An exposed phenylalanine on an NB-ARC domain

On one strand of this target, a phenylalanine holds its flat, greasy ring out where a partner can cover it. The target is an NB-ARC domain-containing protein from Chloroflexota; domains of this family are best known as nucleotide-binding switches. The binder is a minibinder of 84 residues. Both the structures and the verdicts on binding here come from computation, not from the bench.

Target sequence: MALLETRLKQQPHLIVVDNLETVVDLEALLPTLRDLSNPTKFLLTTREKLPYESGIYHFSLLSLNEADTLQLIRHEATLSNPPYLQAANEAELKAVYQVVGGNPLALRLVVGQTHFFTLPTILADLSAARGKQVEGLFTFIYRRAWEQLDEITRRVFLAMPLVADGQGTLEHLTDLTGIGPADLRNALTWLVTLNLVDRRGEAHDSYYTIHQLTRTFLHEQVLRWQ
Starting binder sequence: NIFVAAEAGDTLEVLSDDGGTLTLRFRDVFPDGSSLTVDLTVEPLPPVDDLDRLRFRFHKVYAPPDGDASVSDRTEDVTFRPAN

Predicted starting complex, target first:
């Protein structure tokens, strides 16, 4: 720390700290970075939005505008035909943008929830949770999805972080979980339908993977929900 | 003195770093083949009243699977105050 502090104070640097969500104690990190800053500047990347703090500039990078958001939602609806989304009118779709924003992962997760709930219900619950106690958008959505999963599906979902990218074949997941192939296939089908798991590769050589943010939440948050 | 790039994608690539201007690419590719890419350029500006200034340029491209790509550009100039 002392040698690093000396170097960062002697010359201006731009330090990029990638993947903040993997940091165990973000509350301890930020004051340390502030003490190390000036003339050096820190650019931190994260897949979530952080709470606003004075002296921290926030940029939202991979967020769609309203028109692209509606296009994404409509496209997702044609892929999985969620019953409560097909009946939604344009005003209800615009309300998704107003409440959720344009993050494609968040939008896909909300579409997954429309297999179980109407859009007004999802958005009202999200708005209420955020109004009473600040709960991150993704924490709320993942917890809501977890509550909809049966026990076998939960075991499969929890196993996903244990598999390296590209190695999540049905055979490997069977070996890892001990769940028979029929039950495993059914669980994975639901996880894909809910957009919690992605199926990749060719039809004869497919594998299952999760978004990096999903992986992070499963490691850090899901056990606390139980 | 701290910037947070929220909602960053799966991948981060350094496109260029010439000691004065840094360009980073943030990208997500989704299962349906659509993609969202932001090229972030960070460059120094001449100081004002001895305060450091940086320019952030965002070049965003959303490529849906079955429609025209959406392109947007944004520039933000930041001046650093002594309180940071």
């Amino acid at each position: 720390m002392a040698l690093l502090e000396t170097r960062l104070k002697q010359q201006p640097h731009l330090i990029v700290v990638d993947n903040l969500e993997t940091v165990v104690d973000l509350e301890a990190l930020l004051p340390t970075l502030r003490d190390l800053s000036n003339p050096t500047k820190f650019l931190l990347t994260t897949r979530e939005k952080l709470p606003y703090e004075s002296g921290i500039y926030h940029f939202s990078l991979l967020s769609l505008n309203e028109a692209d958001t509606l296009q994404l939602i409509r496209h997702e609806a044609t892929l999985s035909n969620p019953p409560y989304l097909q009946a939604a009118n344009e005003a209800e779709l615009k309300a998704v943008y107003q409440v959720v924003g344009g993050n494609p992962l968040a939008l896909r997760l909300v579409v997954g929830q429309t297999h179980f709930f109407t859009l007004p219900t999802i958005l009202a619950d999200l708005s209420a949770a955020r109004g009473k106690q600040v709960e991150g958008l993704f924490t709320f959505i993942y917890r809501r999805a977890w509550e909809q999963l049966d026990e076998i599906t939960r075991r499969v979902f929890l196993a996903m972080p244990l598999v390296a990218d590209g190695q999540g074949t049905l055979e490997h997941l069977t070996d890892l979980t001990g769940i028979g192939p029929a039950d495993l296939r059914n669980a994975l089908t639901w996880l894909v339908t809910l957009n919690l798991v992605d199926r990749r590769g060719e039809a004869h050589d497919s594998y299952y993977t999760i978004h990096q943010l999903t992986r992070t939440f499963l490691h850090e948050q899901v056990l606390r929900w139980q | 003195n701290i910037f947070v790039a929220a909602e960053a994608g799966d991948t981060l690539e350094v496109l260029s770093d010439d000691g004065g201007t840094l360009t980073l690419r943030f990208r997500d590719v989704f299962p349906d083949g659509s993609s969202l890419t932001v090229d972030l350029t960070v460059e120094p500006l001449p100081p004002v009243d001895d305060l450091d200034r940086l320019r952030f340029r965002f070049h965003k491209v959303y490529a849906p699977p079955d429609g025209d790509a959406s392109v947007s550009d944004r520039t933000e100039d930041v001046t650093f105050r002594p309180a940071n």

The phenylalanine is the target's F59. In the starting model, the binder's F3, F56, F58 and E76 lie against it. The binder's first strand runs between two target strands, pairing through its backbone with F42, L44 and T46 on one side and Y57, F59 and L61 on the other. Further along are a greasy patch (L61, L62, L64, P104) and a basic corner (R108, R199, R200). The starting design is the current lead.

I only have budget for variants that improve binding. Does A5S/F56M qualify? The binder's A5, in the first strand, pairs through its backbone with the target's L44 and T46 and touches T45 and L61. F56, in the fifth strand, lies on F59.
Result: It doesn't; predicted binding is flat, and the lead stays. S5 keeps the backbone pairing and L61 but drops T45, while M56 still covers F59. Both swaps are mild, and methionine is still greasy, which may be why little changes. The two effects can't be separated.

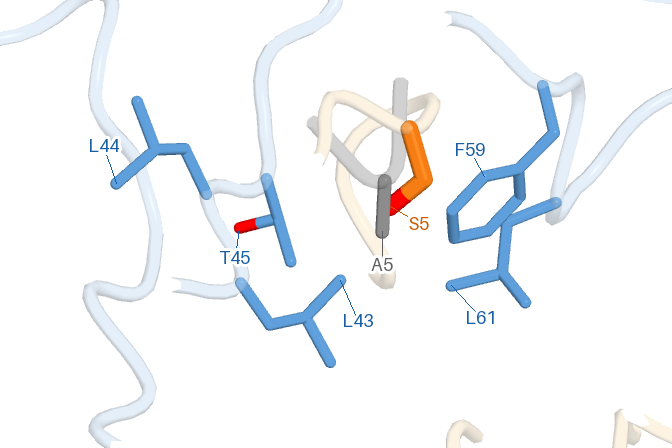
Close-up of A5S, with the old side chain gray, the new one orange and the target's L43, L44, T45, F59 and L61 blue. Dashes in these pictures mark polar contacts in a single prediction; the description keeps to bonds found in a majority of the models.

Is A6G harmful or helpful? The binder's A6 pairs through its backbone with the target's F59 and L61, and its small side chain rests on K49.
Result: Neither, apparently; the computed binding holds level and the lead stays. G6 keeps both backbone partners and loses only K49. The methyl group probably contributes little here.

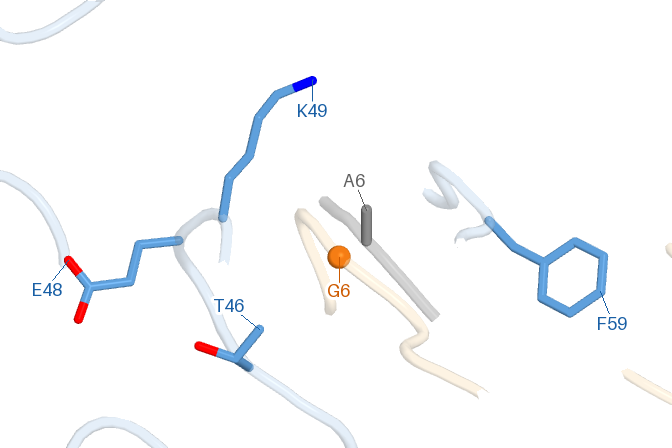
Close-up of A6G beside the target's T46, E48, K49 and F59.

Does the V29D/L40M variant bind the target less well than the current lead? The binder's V29, in the third strand, is only marginally near the target's R200. L40, in the fourth, just grazes L43.
Result: No, it is predicted to bind better, and becomes the current lead. M40 now rests firmly on L43, while D29 has no steady partner. Elsewhere, the binder's L51 reaches P12 and H13. Methionine's longer side chain may help it reach L43, but this round alone can't divide the credit.

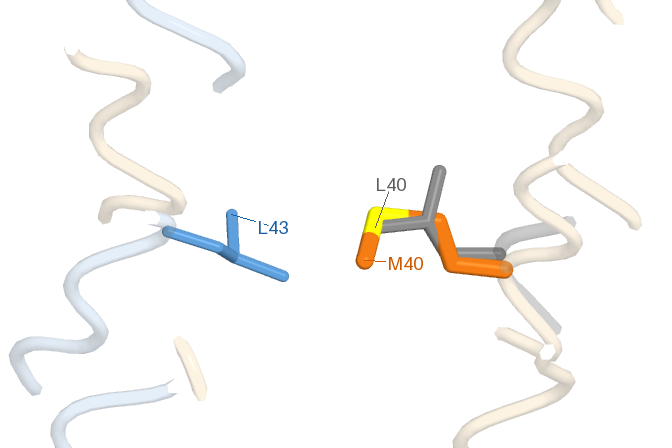
Close-up of L40M beside the target's L43.

Is the F30W variant a poorer binder of the target than the current lead? The binder's F30, in the third strand, lies on the target's P104.
Result: No, it is modelled as a better binder, and it becomes the lead. W30 keeps P104 and adds R108. Nearby, D29 now forms a salt bridge with R200 and P31 touches R199, though D32 lets go of H75. The likely reason is size: tryptophan's broader aromatic surface covers more of the target.

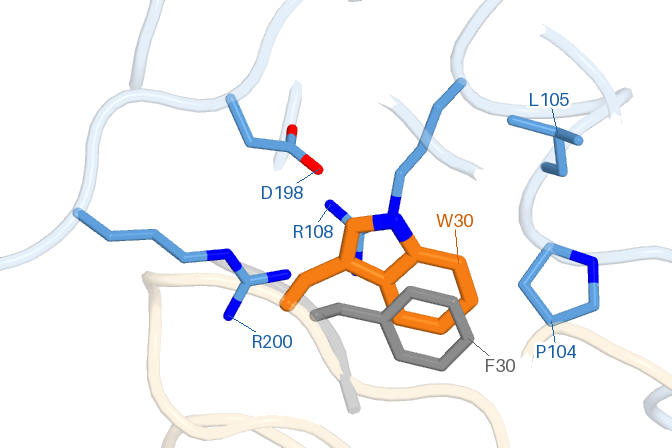
Close-up of F30W beside the target's P104, L105, R108, D198 and R200.

What's the verdict on L36H? The binder's L36, in the fourth strand, sits in the greasy patch against the target's L62, S63, L64 and P104.
Result: Unfavourable, with weaker predicted binding; the lead stays. H36 hydrogen-bonds to the backbone of L62 and still touches L62 and L64, but S63 and P104 are lost, as is the D29 salt bridge with R200. A polar ring is probably a poor trade for leucine among greasy neighbours.

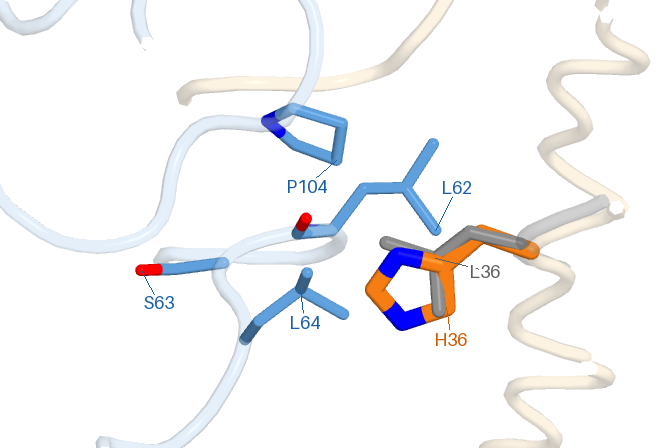
Close-up of L36H beside the target's L62, S63, L64 and P104.

What is the expected binding outcome of L51M? The binder's L51, in a loop, touches the target's P12, H13 and K41.
Result: Probably unchanged binding, so the lead stays. M51 has no steady contact with the target at all. Since losing all three neighbours costs nothing visible, this loop contact is probably peripheral.

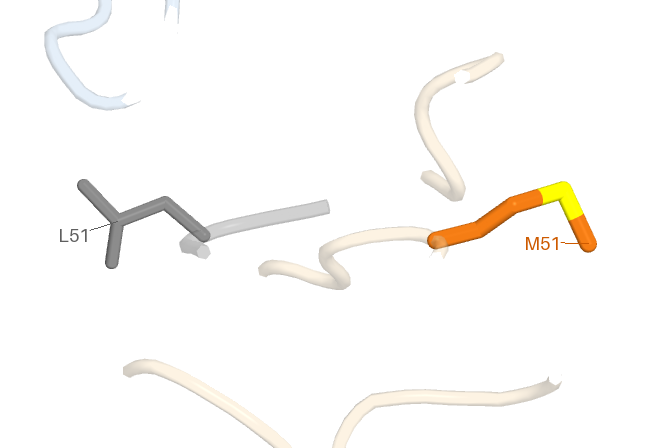
Close-up of L51M, with the old binder laid onto the new pose and no target residue close enough to draw.

I only have budget for variants that improve binding. Does N1D qualify? The binder's N1 sits at the start of the chain, touching the target's S37, N38 and K41, with a hydrogen bond to K41 and backbone pairing to F42.
Result: It doesn't; computed binding is flat, and the lead stays. D1 keeps the F42 pairing and hydrogen-bonds to N38, but loses S37 and K41. An acid could in principle suit K41, yet the model shows no contact between them, so the new charge seems to go unused.

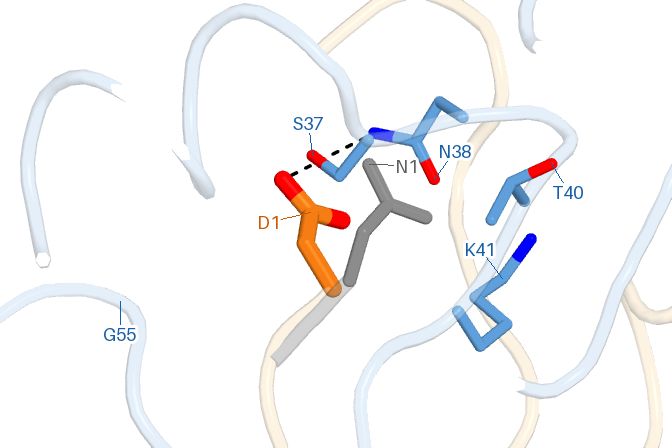
Close-up of N1D beside the target's S37, N38, T40, K41 and G55.

Is V4I harmful or helpful? The binder's V4, in the first strand, nestles among the target's L44, L50, I56 and H58, its backbone paired with Y57 and F59.
Result: Helpful, apparently; predicted binding improves and V4I joins the lead. I4 keeps exactly the same neighbours, and W30 gains L72. The contacts don't fully explain the gain, though isoleucine's extra carbon may fill this greasy pocket better.

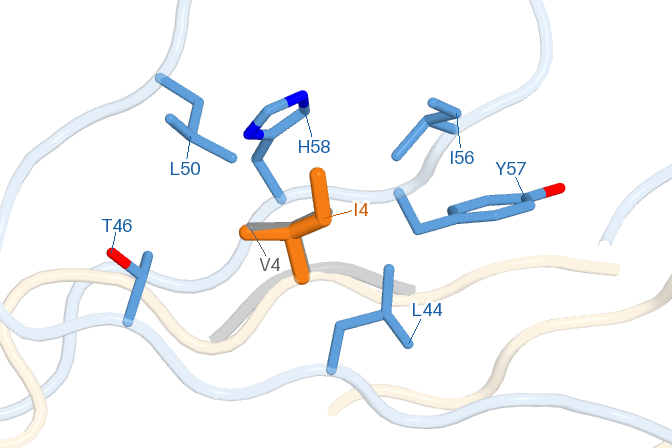
Close-up of V4I beside the target's L44, T46, L50, I56, Y57 and H58.

Does the M40L variant bind the target less well than the current lead? This mutation restores the starting residue at position 40, where the binder's M40 now lies on the target's L43.
Result: Yes, less well by prediction, and the lead keeps M40. L40 only grazes L43 again, and W30 loses L72. Both residues are greasy, so reach probably matters here. The round also suggests that M40 earned part of the gain seen with V29D/L40M, leaving D29's share unsettled.

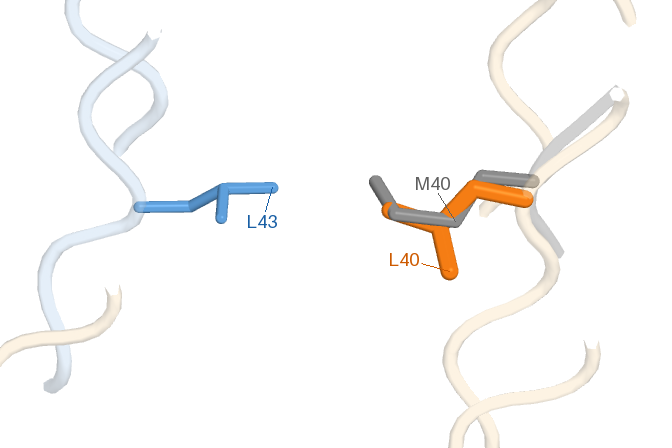
Close-up of M40L beside the target's L43.

Is the D10R variant a poorer binder of the target than the current lead? The binder's D10, in the second strand, lies on the target's H211. Its side chain hydrogen-bonds to the backbone of Q212, and its own backbone bonds to R47.
Result: Yes, a poorer binder by prediction; the lead stays. R10 keeps only the backbone bond to R47, and its positive charge ends up near that of R200. New links from D32 and S34 to R108 don't make up the difference. Repulsion between like charges is a plausible cause.

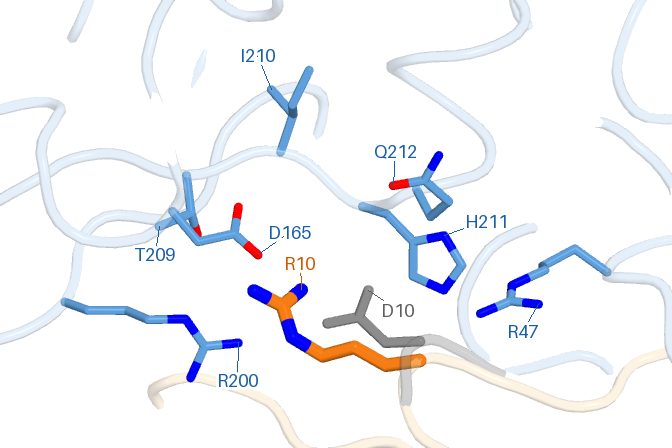
Close-up of D10R beside the target's R47, D165, R200, T209, I210, H211 and Q212.

What's the verdict on T79R? The binder's T79, in the sixth strand, comes only marginally near the target's Y57.
Result: Neutral. Predicted binding is unchanged, and the lead stays. R79 finds no steady partner, while N1 loses N38 and I2 loses I56. The side chain at this position probably has little to do with the target.

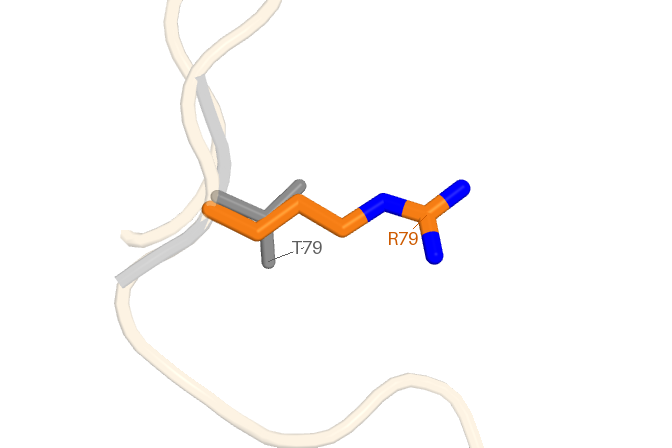
Close-up of T79R, with no target residue close enough to draw.

What is the expected binding outcome of P31R? The binder's P31, in a loop beside W30, touches the target's D198 and R199.
Result: Probably diminished binding, so the lead stays. R31 looks busy: it hydrogen-bonds to N195 and to the backbone of V192, and still touches D198. Yet R199 is lost, and N1 gives up S37, N38 and its bond to K41. The contacts don't settle the matter, but another positive charge may be unwelcome near the target's arginines.

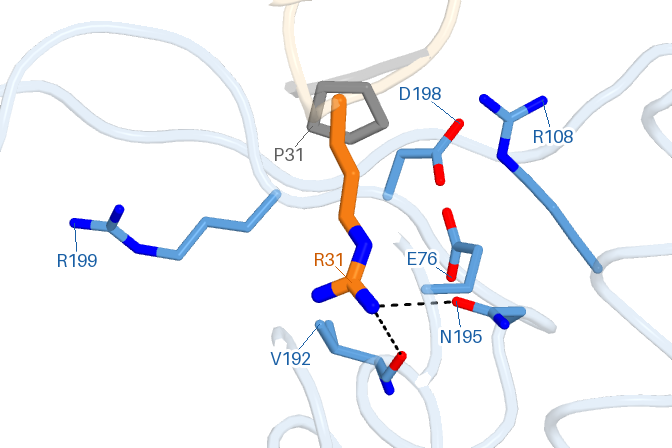
Close-up of P31R beside the target's E76, R108, V192, N195, D198 and R199.

I only have budget for variants that improve binding. Does W30F qualify? This mutation restores the starting phenylalanine where the binder's W30 covers the target's L72, P104 and R108.
Result: It doesn't; binding is predicted to fall sharply, and W30 stays in the lead. F30 holds P104 alone, and the salt bridge between D29 and R200 disappears. Phenylalanine is aromatic too, so the smaller surface is the likelier problem.

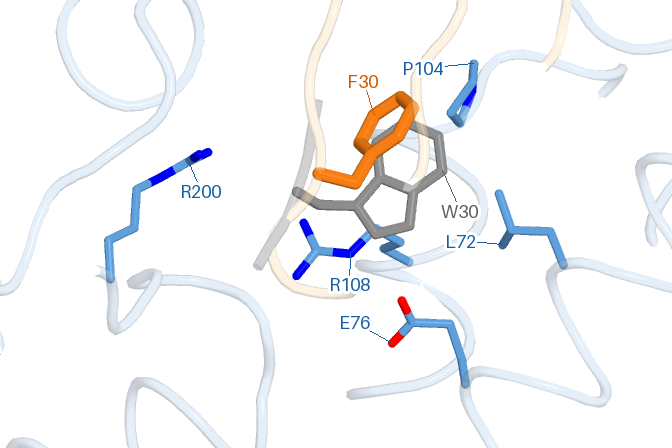
Close-up of W30F beside the target's L72, E76, P104, R108 and R200.

Is F56Q harmful or helpful? The binder's F56 lies on the target's F59.
Result: Harmful, apparently, with a large predicted loss; the lead stays. Q56 only grazes F59, and L51 loses P12 and H13. A polar side chain is probably a poor cover for an exposed aromatic ring. That fits the earlier round, where greasy methionine at this position came with no loss.

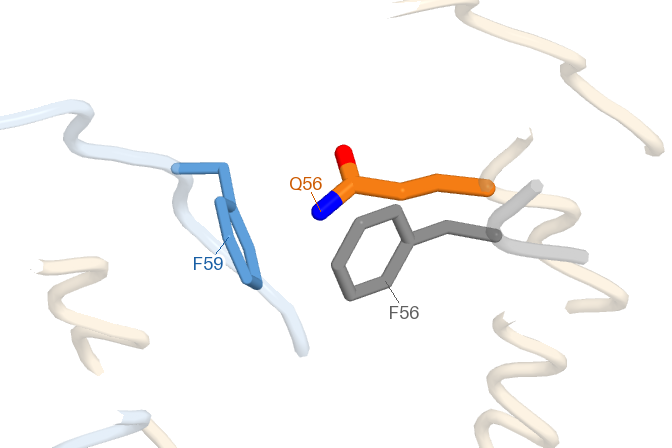
Close-up of F56Q beside the target's F59.

Does the F3K variant bind the target less well than the current lead? The binder's F3, in the first strand, touches the target's L43, Y57 and F59, and its backbone pairs with F42 and L44.
Result: Yes, far less well by prediction, and the lead stays. K3 loses F59 and lies among L33, R34, L44 and I56, with a hydrogen bond to the backbone of L30. Its backbone now pairs with Y57 instead. A charged side chain among mostly greasy neighbours, one of them an arginine, is a likely penalty.

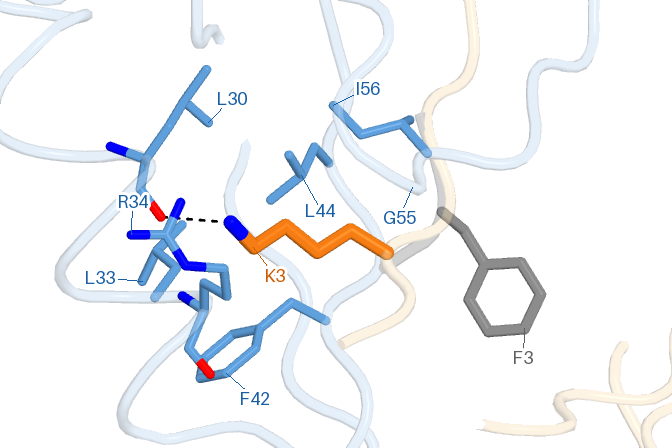
Close-up of F3K beside the target's L30, L33, R34, F42, L44, G55 and I56.

Is the I2L variant a poorer binder of the target than the current lead? The binder's I2, near the start of the chain, touches the target's L33, R34, L44 and I56, and its backbone pairs with Y57.
Result: Yes, a poorer binder by prediction; the lead stays. L2 keeps the pairing but exchanges L44 for F42, while W30 loses L72 and L51 loses P12 and H13. Greasiness is hardly altered, so the different branching of leucine may simply fit less well.

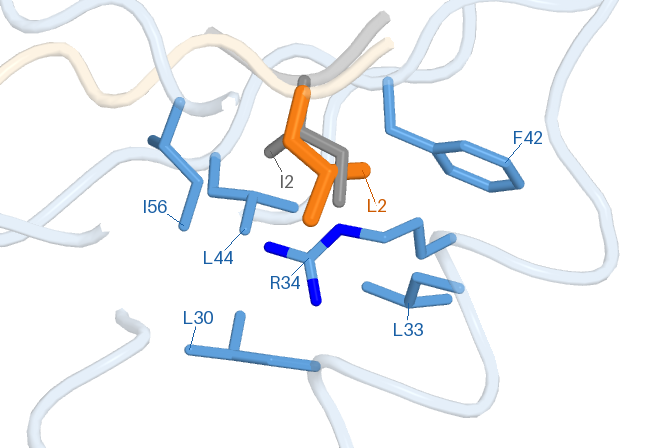
Close-up of I2L beside the target's L30, L33, R34, F42, L44 and I56.

What's the verdict on G9A? The binder's G9, in the loop after the first strand, offers a backbone hydrogen bond to the target's R47.
Result: Favourable: predicted binding improves, and A9 enters the lead. A9 itself is only marginally near L62, H211 and Q212, and the bond to R47 is gone. The whole pose shifts, however: I2 now pairs with G55, F3 reaches L33, and N1 trades S37, N38 and K41 for Y57. The contacts don't explain the gain directly; alanine may make the loop less flexible than glycine does.

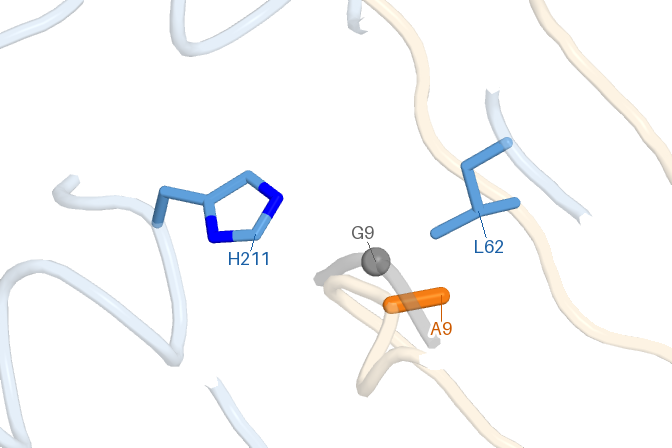
Close-up of G9A beside the target's L62 and H211.

That lead is the overall best, carrying V4I, G9A, V29D, F30W and L40M, and it is predicted to bind far better than the starting design.

Final binder sequence: NIFIAAEAADTLEVLSDDGGTLTLRFRDDWPDGSSLTVDMTVEPLPPVDDLDRLRFRFHKVYAPPDGDASVSDRTEDVTFRPAN

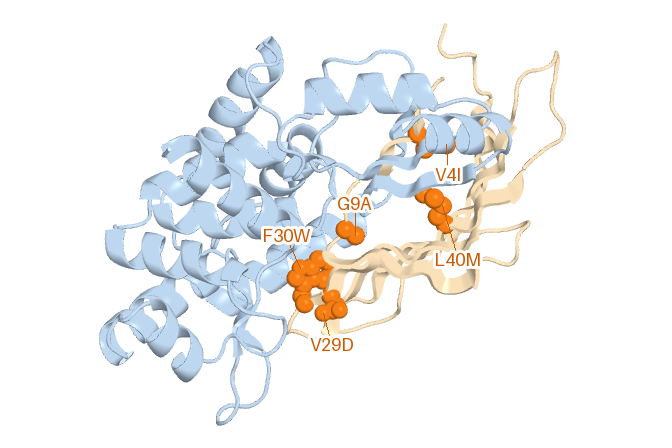
The whole final complex, target pale blue and binder pale orange, with the side chains that differ from the start as orange spheres.

What does this target want from a binder? The predictions favor a greasy face with acids at its edge. F59 wants a greasy cover: phenylalanine at position 56 serves, methionine seems tolerable, and glutamine does not. Position 30 wants tryptophan's full breadth over P104 and R108. Position 36 wants leucine in the greasy patch, and position 40 wants methionine rather than leucine against L43.

In the first strand, isoleucine is favored at positions 2 and 4, and phenylalanine rather than lysine at 3. Positions 2 and 3 were tested before the pose shifted, so those lessons are a little less secure. Alanine at 9 helps for reasons that remain unclear.

Around the basic corner, acids look sensible. In the final model D29 and D32 form salt bridges with R200 and R108, though D29's own worth was never isolated. D10, beside H211, is better kept than replaced by arginine. Avoid adding positive charge at 10 or 31, and polar or charged side chains at 3, 36 or 56. Positions 1, 6, 51 and 79 accepted the single changes tried there without a visible cost, so they are the freer places to adjust.